# Side-chain edits to a minibinder against a putative acetyltransferase

An exposed β-strand edge poses two chemical problems for a binder: its backbone groups need hydrogen-bond partners once water is displaced, and the side chains around it must be accommodated. The site considered here, on a putative acetyltransferase from Gemmatimonas aurantiaca, is such an edge, flanked by helices and loops.

Target sequence: MPLVAAWFVAEWPDWYGDGGPGDAAADVAAFSTSPDALPLGVIAFEHGEPVGVAALKADSVASHRHLTPWAVAGYVVPHRRGAGIGTQLLAALRSHAERLGYAHVYCATSTAGPLLQRQGWMPVNMCDDEAGPLTVFVQHLSARKH

Starting binder, 94 residues: NNLKVYPFQQGLAAWFAHRAKEFVKDDEKLLKILERIEKKIENIGFEDAAKGLRLFAEKEVRKAYKKGEITEEELKKLLKIIKKLAKELEELFN

A model of the two together, with the target as the first chain:
Amino acid sequence: MPLVAAWFVAEWPDWYGDGGPGDAAADVAAFSTSPDALPLGVIAFEHGEPVGVAALKADSVASHRHLTPWAVAGYVVPHRRGAGIGTQLLAALRSHAERLGYAHVYCATSTAGPLLQRQGWMPVNMCDDEAGPLTVFVQHLSARKH
Amino acid sequence: NNLKVYPFQQGLAAWFAHRAKEFVKDDEKLLKILERIEKKIENIGFEDAAKGLRLFAEKEVRKAYKKGEITEEELKKLLKIIKKLAKELEELFN
């Protein structure tokens, strides 16, 4: 199993695990297809070791299909959590969303709220999924095109 | 800290270059050759990263050998490293 796909299975076993509807290898492949279109994955290295990933997707939650793009698939290896890697992954997603011309980035999460708020994201709504309530956050961007 | 974040394809190229440099970190001559290759692959996209990176890096080290910058023994060492790392990259995308 590819390293990143294994991270996804370990982090979201109900979705990517046996009997779940997700396909971790397919999602990693989709995130790897282009640096200039959604879905777009980023990967973090620390001293040459892969330590985390995140991605931008066109949609995320059914109740908010009118919003795009979404920060999703955020993962940091357990032994490196709390060291600012999540912040750097979010900064990279913001930079790529700005480069692609988006005015906003969204995230629906039950666990990353404190990180998002420290980075200036604003809560704007609530929604539900099978695992419970999520909060929808937005970050406003300065979109640029050349 | 030495934290770097890339889109997946550029990250794999950067990983490849970083890993190759670790094998030769005590050899300033070979390290400079790999740094030259790293700079070139940062600007190139590959549809098949493992194959594309391998072929490009092999071509560059053979050029260095033809220019007299490295010995035949150093060429063989670098080619072995490149092949090993290309195989490791394939395992990430399997």
């Amino acid at each position: 199993m590819p390293l990143v796909a294994a991270w996804f299975v370990a982090e979201w076993p109900d979705w990517y695990g046996d009997g779940g509807p997700g396909d971790a290898a397919a999602d990693v492949a989709a995130f790897s297809t282009s640096p200039d279109a959604l879905p777009l994955g980023v990967i973090a290295f620390e001293h040459g070791e892969p330590v985390g990933v995140a991605a931008l997707k066109a949609d995320s939650v059914a109740s908010h299909r009118h919003l795009t793009p979404w920060a999703v698939a955020g993962y940091v290896v357990p032994h490196r959590r709390g060291a600012g890697i999540g912040t750097q992954l979010l900064a990279a997603l913001r930079s790529h969303a700005e480069r692609l011309g988006y005015a906003h980035v969204y995230c629906a999460t039950s666990t990353a709220g404190p990180l998002l708020q420290r980075q200036g994201w604003m809560p704007v709504n609530m929604c539900d999924d099978e695992a419970g309530p999520l909060t929808v956050f937005v970050q406003h961007l300065s979109a640029r095109k050349h | 800290n030495n934290l770097k974040v890339y889109p997946f394809q550029q990250g794999l190229a950067a990983w490849f270059a970083h890993r190759a440099k670790e094998f030769v970190k005590d050899d300033e001559k070979l390290l400079k050759i790999l740094e030259r290759i790293e700079k070139k692959i940062e600007n190139i996209g590959f549809e098949d990263a493992a194959k594309g990176l391998r072929l490009f890096a092999e071509k560059e080290v053979r050029k260095a050998y033809k220019k007299g910058e490295i010995t035949e023994e150093e060429l063989k060492k670098l080619l072995k490293i490149i092949k090993k790392l290309a195989k490791e990259l394939e395992e990430l995308f399997n």

All structures and binding outcomes described here are computed predictions, and none has been measured.

In the starting model, the binder's first strand pairs with the target, binder K4 and Y6 making backbone hydrogen bonds to target F45 and I43. Binder helix 1 reaches the target near S32 and H47, and helix 4 meets target L3. Each variant is built on, and compared with, the best design so far, called the baseline. Edits always refer to binder residues.

## Variant 1: F8Y

F8Y adds a hydroxyl to a helix 1 ring that lies against target F31, S32, G41, V42, I43 and V53. It would seem that the edit leaves predicted affinity higher, and it enters the baseline.

Y8 keeps the backbone hydrogen bond to target G41 and the contacts with S32 and I43, but trades the others for target V4 and V28. No new hydrogen bond appears, so the gain may come from a better-seated ring.

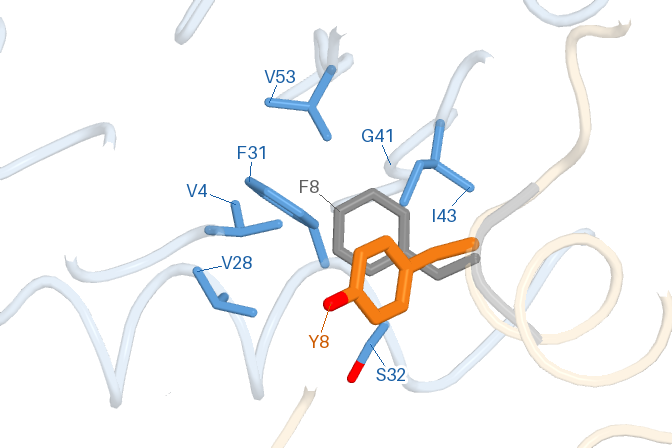
F8Y near target V4, V28, S32 and I43, with the old side chain gray, the new one orange and target residues blue. In every panel, a dashed line is a polar contact in that particular model; the text follows the consensus of the predictions, so the two can differ.

## Variant 2: L3F, V5I and L92Y

Three side chains grow. In the strand, binder L3 touches target E46, I85 and Q88, and binder V5 touches target V42, A44, Q88 and A92. In helix 4, L92 rests on target L3 and shares a backbone hydrogen bond with it. The predicted effect is a looser hold on the target, and the baseline stands.

F3 keeps the same partners, I5 adds target L89, and Y92 adds target P2. Crowding may outweigh these added contacts, but no single edit can be blamed.

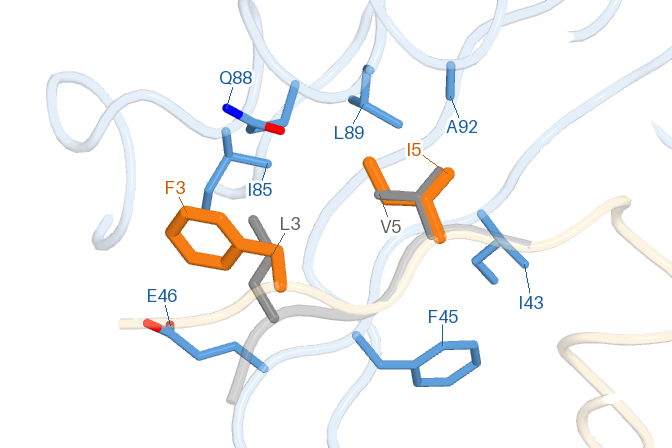
V5I and L3F beside target E46, I85, Q88, L89 and A92.

## Variant 3: Q9R and R19Q

Both edits lie in helix 1, where Q9 touches target S32 and hydrogen-bonds to its backbone, while R19 has no lasting partner on the target. For binding, the pair is predicted to be beneficial, and both edits are carried forward.

R9 retains the hydrogen bond and lies against target T33. Q19 bonds to the backbone of target G48, which binder H18 also gains as a contact. Long polar side chains plausibly suit these exposed backbone groups, although the two contributions cannot be separated.

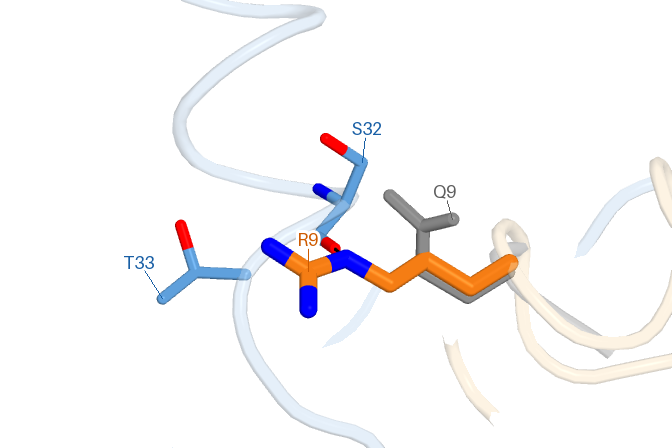
Q9R with target S32 and T33.

## Variant 4: L31V

L31V shortens a helix 2 residue that makes no persistent contact with the target. The edit can be thought of as a downgrade to predicted binding, and it is dropped.

V31 also stays off the interface, while binder Y8 shifts its packing from target S32 to G41. Valine is a poorer helix former than leucine, so an indirect effect through the fold is possible, but the contacts do not establish a cause.

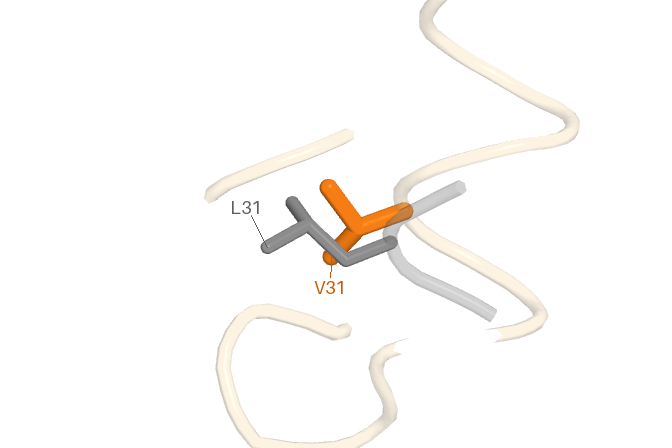
L31V, with no target residue near enough to be drawn.

## Variant 5: Y8S

Y8S removes the ring that sits among target V4, V28, S32 and I43. Modelled affinity would seem to end up far lower, and Y8 stays.

The model can no longer place the binder reliably. Serine could still offer the backbone hydrogen bond to target G41, which suggests that the ring's nonpolar bulk is what anchors this position.

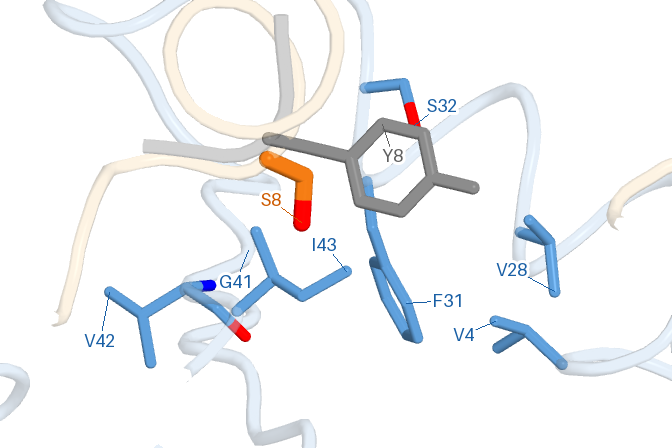
Y8S among target V4, V28, S32, G41 and I43.

## Variant 6: H18F

The change is H18F, at a helix 1 residue that touches target G48. The computed hold on the target is neither appreciably tighter nor looser, and the baseline keeps H18.

F18 covers target H47 as well as G48. A ring with no hydrogen-bonding group apparently gains little from additional contact with this loop.

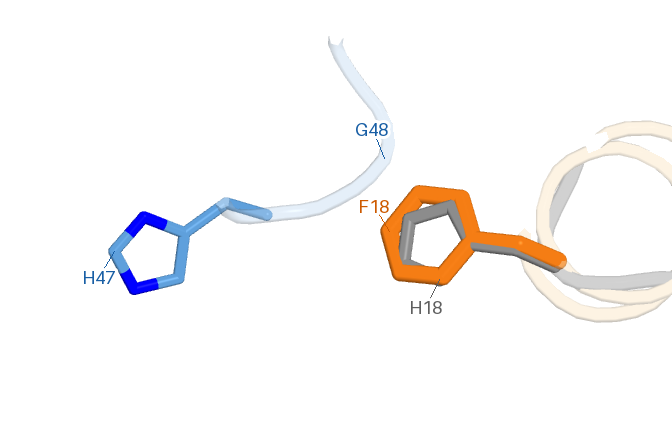
H18F next to target H47 and G48.

## Variant 7: N2Q, V5F and Q10F

Binder N2, in a loop, touches and hydrogen-bonds to target H47. V5 faces target V42, A44 and A92, and Q10 in helix 1 only grazes target P35. For predicted binding, the three edits together are very harmful, and none is kept.

No dependable bound arrangement emerges. A phenyl ring at position 5 may be too large for the space beside the paired strands, though either of the other edits could contribute.

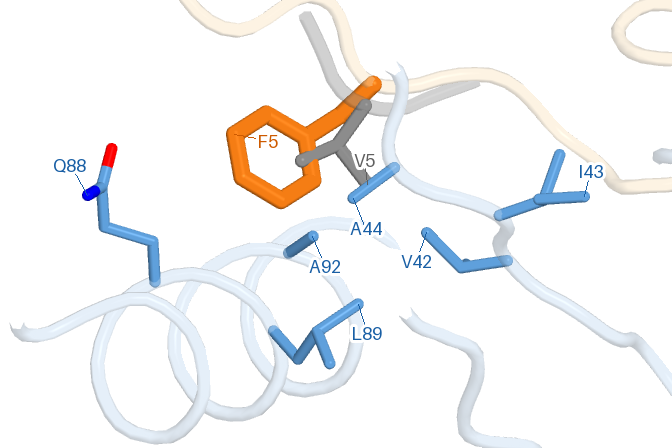
V5F with target V42, A44, Q88, L89 and A92.

## Variant 8: E72K and L92K

Two lysines enter helix 4. E72 has no stable target contact, whereas L92 meets target L3 through packing and a backbone hydrogen bond. The pair is best regarded as neutral for modelled binding, and the baseline is unchanged.

K92 keeps the backbone bond and lies against target P50, probably using its methylene chain. Elsewhere, binder Y8 gains packing with target G41, while contacts with target S32, T33 and P35 lapse. Leucine does not appear essential at position 92.

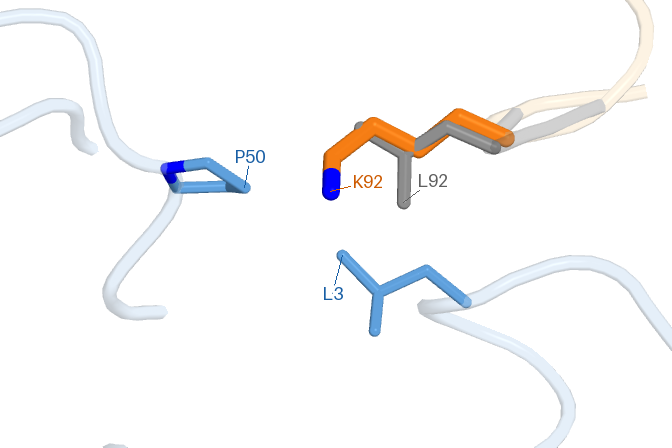
L92K beside target L3 and P50.

## Variant 9: V5M, Y8H and H18S

The edits involve three patches: V5 contacts target V42, A44 and A92, Y8 contacts target V4, V28, S32 and I43, and H18 contacts target G48. It appears that the combination leaves expected affinity much lower, and it is discarded.

The binder's position becomes too uncertain to assign contacts. A smaller, more polar ring at position 8 is a likely contributor, given Y8S, but its effect is not isolated here.

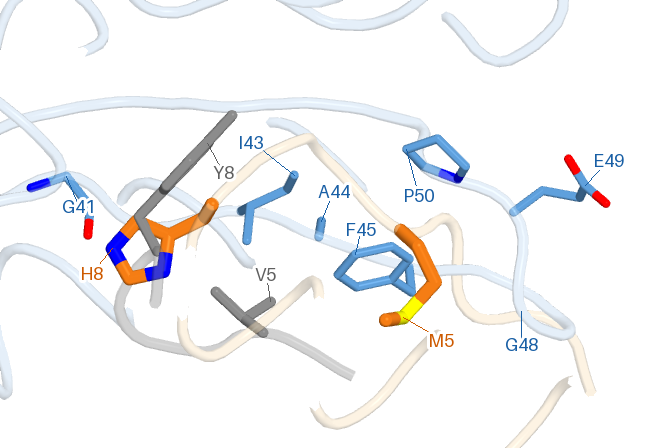
Y8H and V5M, with the variant laid onto the earlier design's pose, near target G41, I43, A44 and F45.

## Variant 10: H18Y, F23K and L92K

In helix 1, H18 touches target G48 and F23 has no regular target partner. L92 again starts out against target L3. The modelled effect of the three edits is a tighter hold, and all join the baseline.

Y18 lies over target H47 and G48 and hydrogen-bonds to the H47 backbone. K92 keeps its backbone bond to target L3 and touches both L3 and P50. Since H18F and the earlier pair containing L92K are about neutral, the tyrosine hydroxyl is an attractive explanation, but F23K may also matter.

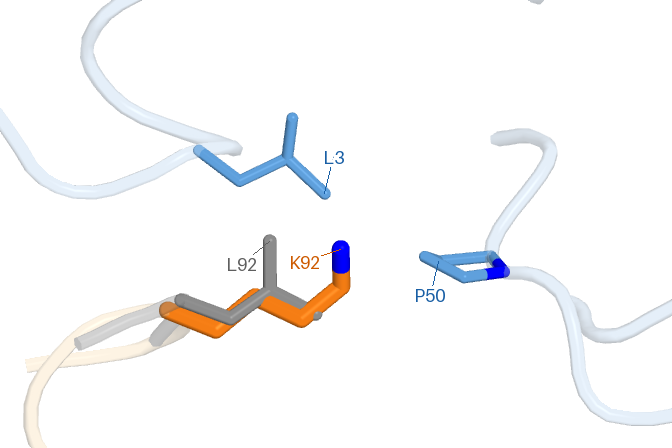
L92K with target L3 and P50.

## Variant 11: Y18F, E22K and E73K

Y18F takes the hydroxyl from the residue bonded to target H47. The other edits reverse charges at E22 in helix 1 and E73 in helix 4, neither in sustained contact with the target. For binding, the set is computed to be harmful, and it is not adopted.

F18 still covers target H47 and G48 but lacks the hydrogen bond, and neither lysine engages the target. This fits a useful role for the hydroxyl, although the charge reversals confound the comparison.

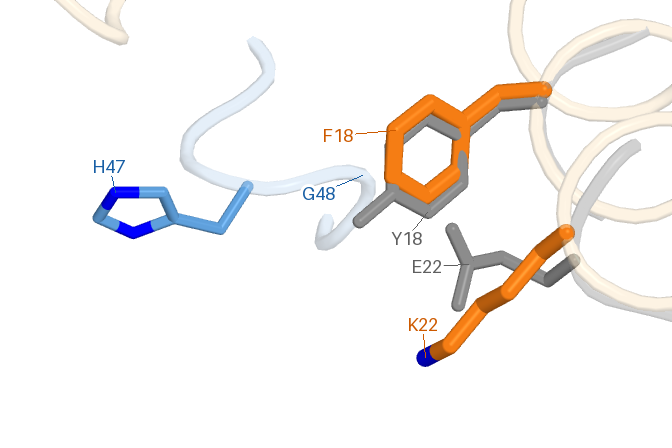
Y18F and E22K, shown with target H47 and G48.

## Variant 12: Y18D

Y18D puts a short acidic side chain in place of the ring lying on target H47 and G48. This counts as a downgrade to predicted binding, and Y18 remains.

D18 makes no lasting target contact. Binder K92 also loses target P50, while Y8 picks up target V28. Aspartate is probably too short to cover the loop, and it cannot donate a hydrogen bond as tyrosine can.

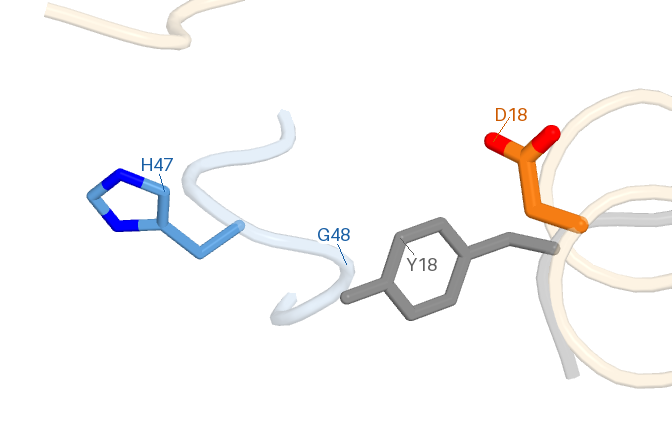
Y18D near target H47 and G48.

## Variant 13: F93Y

F93Y adds a hydroxyl to a helix 4 ring that, in the current baseline, rests on target F45 and P50. The edit would seem to leave computed affinity lower, so F93 is retained.

Y93 keeps target P50 but loses F45, and binder K92 loses its own contact with P50. The longer, more polar ring may fit this nonpolar patch less well, even though the same substitution is favored at position 8.

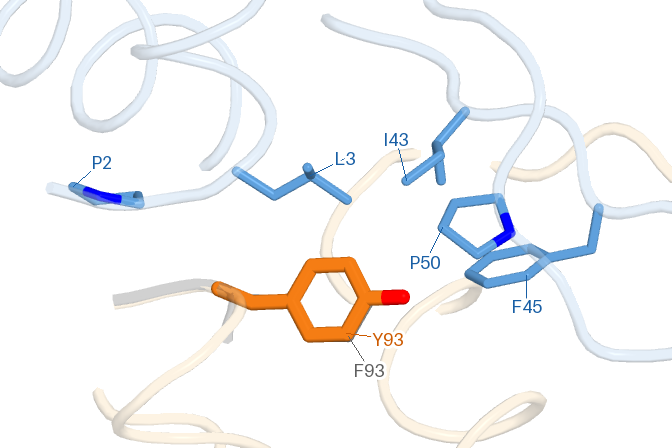
F93Y among target P2, L3, I43, F45 and P50.

## Variant 14: V5N, P7V and Y8N

In the strand, V5 touches target V42, A44, Q88 and A92, and P7 touches target P35 and H96. Just beyond, Y8 meets target V4, S32 and I43. The expected effect of the edits is a far looser hold, and the baseline stands.

The model finds no trustworthy placement for the binder. Polar amides at two largely nonpolar sites would be costly to strip of water, and losing proline may loosen the backbone. The individual effects are unresolved.

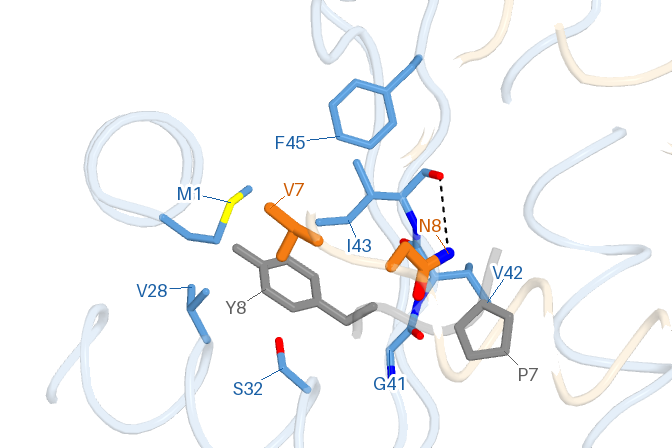
Y8N and P7V with target V28, S32, G41, V42 and I43.

## Variant 15: F93I

F93I replaces the ring on target F45 and P50 with a branched aliphatic group. For modelled binding, the edit is severely harmful, and it is set aside.

I93 merely brushes target P2. Binder K92 loses both target P50 and its backbone bond to target L3, while Y8 gains packing with target G41, V42 and V53. The flat ring probably helps to seat the end of helix 4.

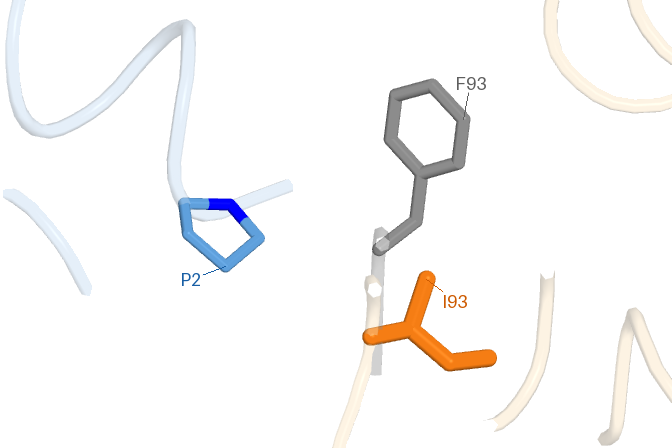
F93I near target P2, with the old binder laid onto the new pose.

## Variant 16: Y18H and K92E

Y18 covers target H47 and G48 and bonds to the H47 backbone, while K92 touches target L3 and P50. Together the edits amount to a large downgrade in predicted binding, and neither is carried forward.

H18 retains only target G48. E92 keeps its interactions with target L3 but loses P50, and binder F93 comes away from target F45 and P50. Weakening two adjacent patches at once may explain the size of the effect, which cannot be assigned to the charge reversal alone.

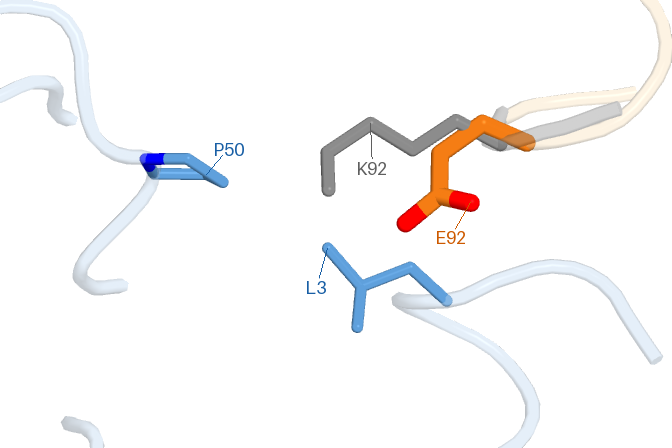
K92E beside target L3 and P50.

## Variant 17: F93W

F93W enlarges the aromatic group that contacts target F45 and P50. It would seem that this leaves predicted affinity far lower, and the baseline keeps F93.

W93 holds both partners and adds target L3 and I43, while binder K92 loses target P50. The contacts alone do not explain so large a drop. Because tyrosine and isoleucine also cost K92 that contact, the site may depend on the particular shape of phenylalanine.

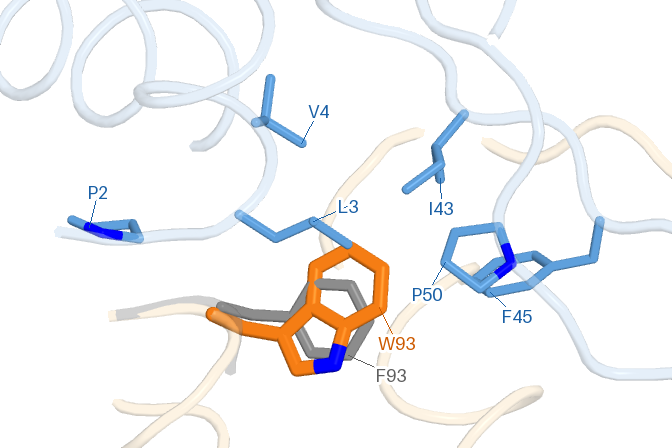
F93W among target L3, I43, F45 and P50.

## Variant 18: Y6M and P7H

Both edits fall in the strand, where Y6 lies on target F45 and P7 meets target P35 and H96. The computed effect is a much looser hold, and neither edit is kept.

M6 preserves the backbone bond to target I43 but loses F45. H7 leaves target H96, touches S32, S34, P35 and L40, and bonds to the S34 backbone. Binder R9 loses its packing with target T33, while V5 and Y8 gain target L89 and V28, respectively. The new contacts apparently fail to offset the loss of the aromatic ring, the rigid proline, or both.

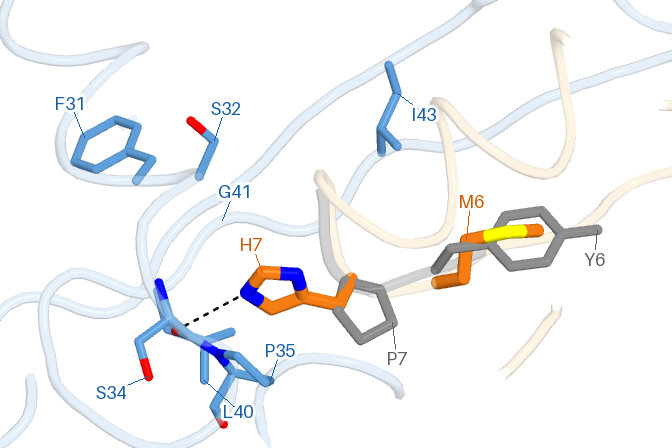
P7H and Y6M with target S32, S34, P35, L40 and I43.

## The design carrying F8Y, Q9R, H18Y, R19Q, F23K and L92K

Variant 10 is the best design overall and accumulates the edits of variants 1, 3 and 10. Its predicted binding is far better than that of the starting design, and its interface is modelled with confidence.

Final binder: NNLKVYPYRQGLAAWFAYQAKEKVKDDEKLLKILERIEKKIENIGFEDAAKGLRLFAEKEVRKAYKKGEITEEELKKLLKIIKKLAKELEEKFN

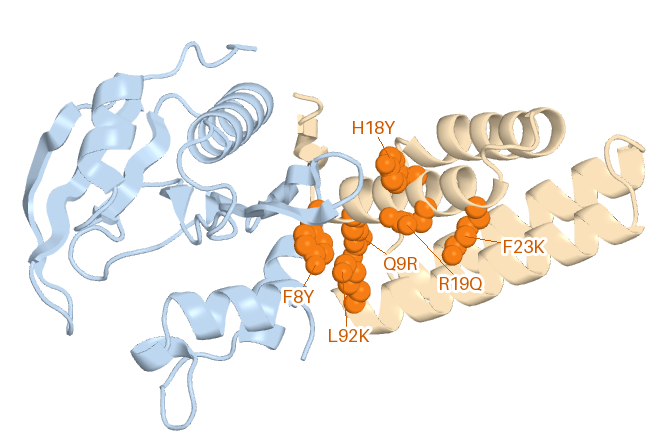
The whole final complex, with the target pale blue, the binder pale orange and side chains that differ from the start as orange spheres.

## What the predictions favor at this site

The predictions favor a binder that pairs its backbone with target G41, I43 and F45 and surrounds that pairing with closely fitted side chains. Along the strand, these are leucine at position 3, compact valine at 5, tyrosine at 6 and proline at 7, although the evidence for each comes from combined edits. Single edits give firmer support to two aromatic anchors: tyrosine at 8, against target V4, S32 and I43, and phenylalanine at 93, against target F45 and P50. Binder W15, never edited, also covers target F45.

At the margins, the favored design hydrogen-bonds to exposed target backbone, using arginine at 9 for target S32 and T33 and tyrosine at 18 for target H47. Position 92 accommodates leucine or lysine, each of which offers aliphatic surface.

The predictions disfavor small polar residues at 8, aspartate at 18, every tested replacement of F93 and, less certainly, larger or polar residues at 5. They also caution against judging an edit by its contacts alone: F93W touches more of the target and L31V lies off the interface, yet both lower predicted affinity.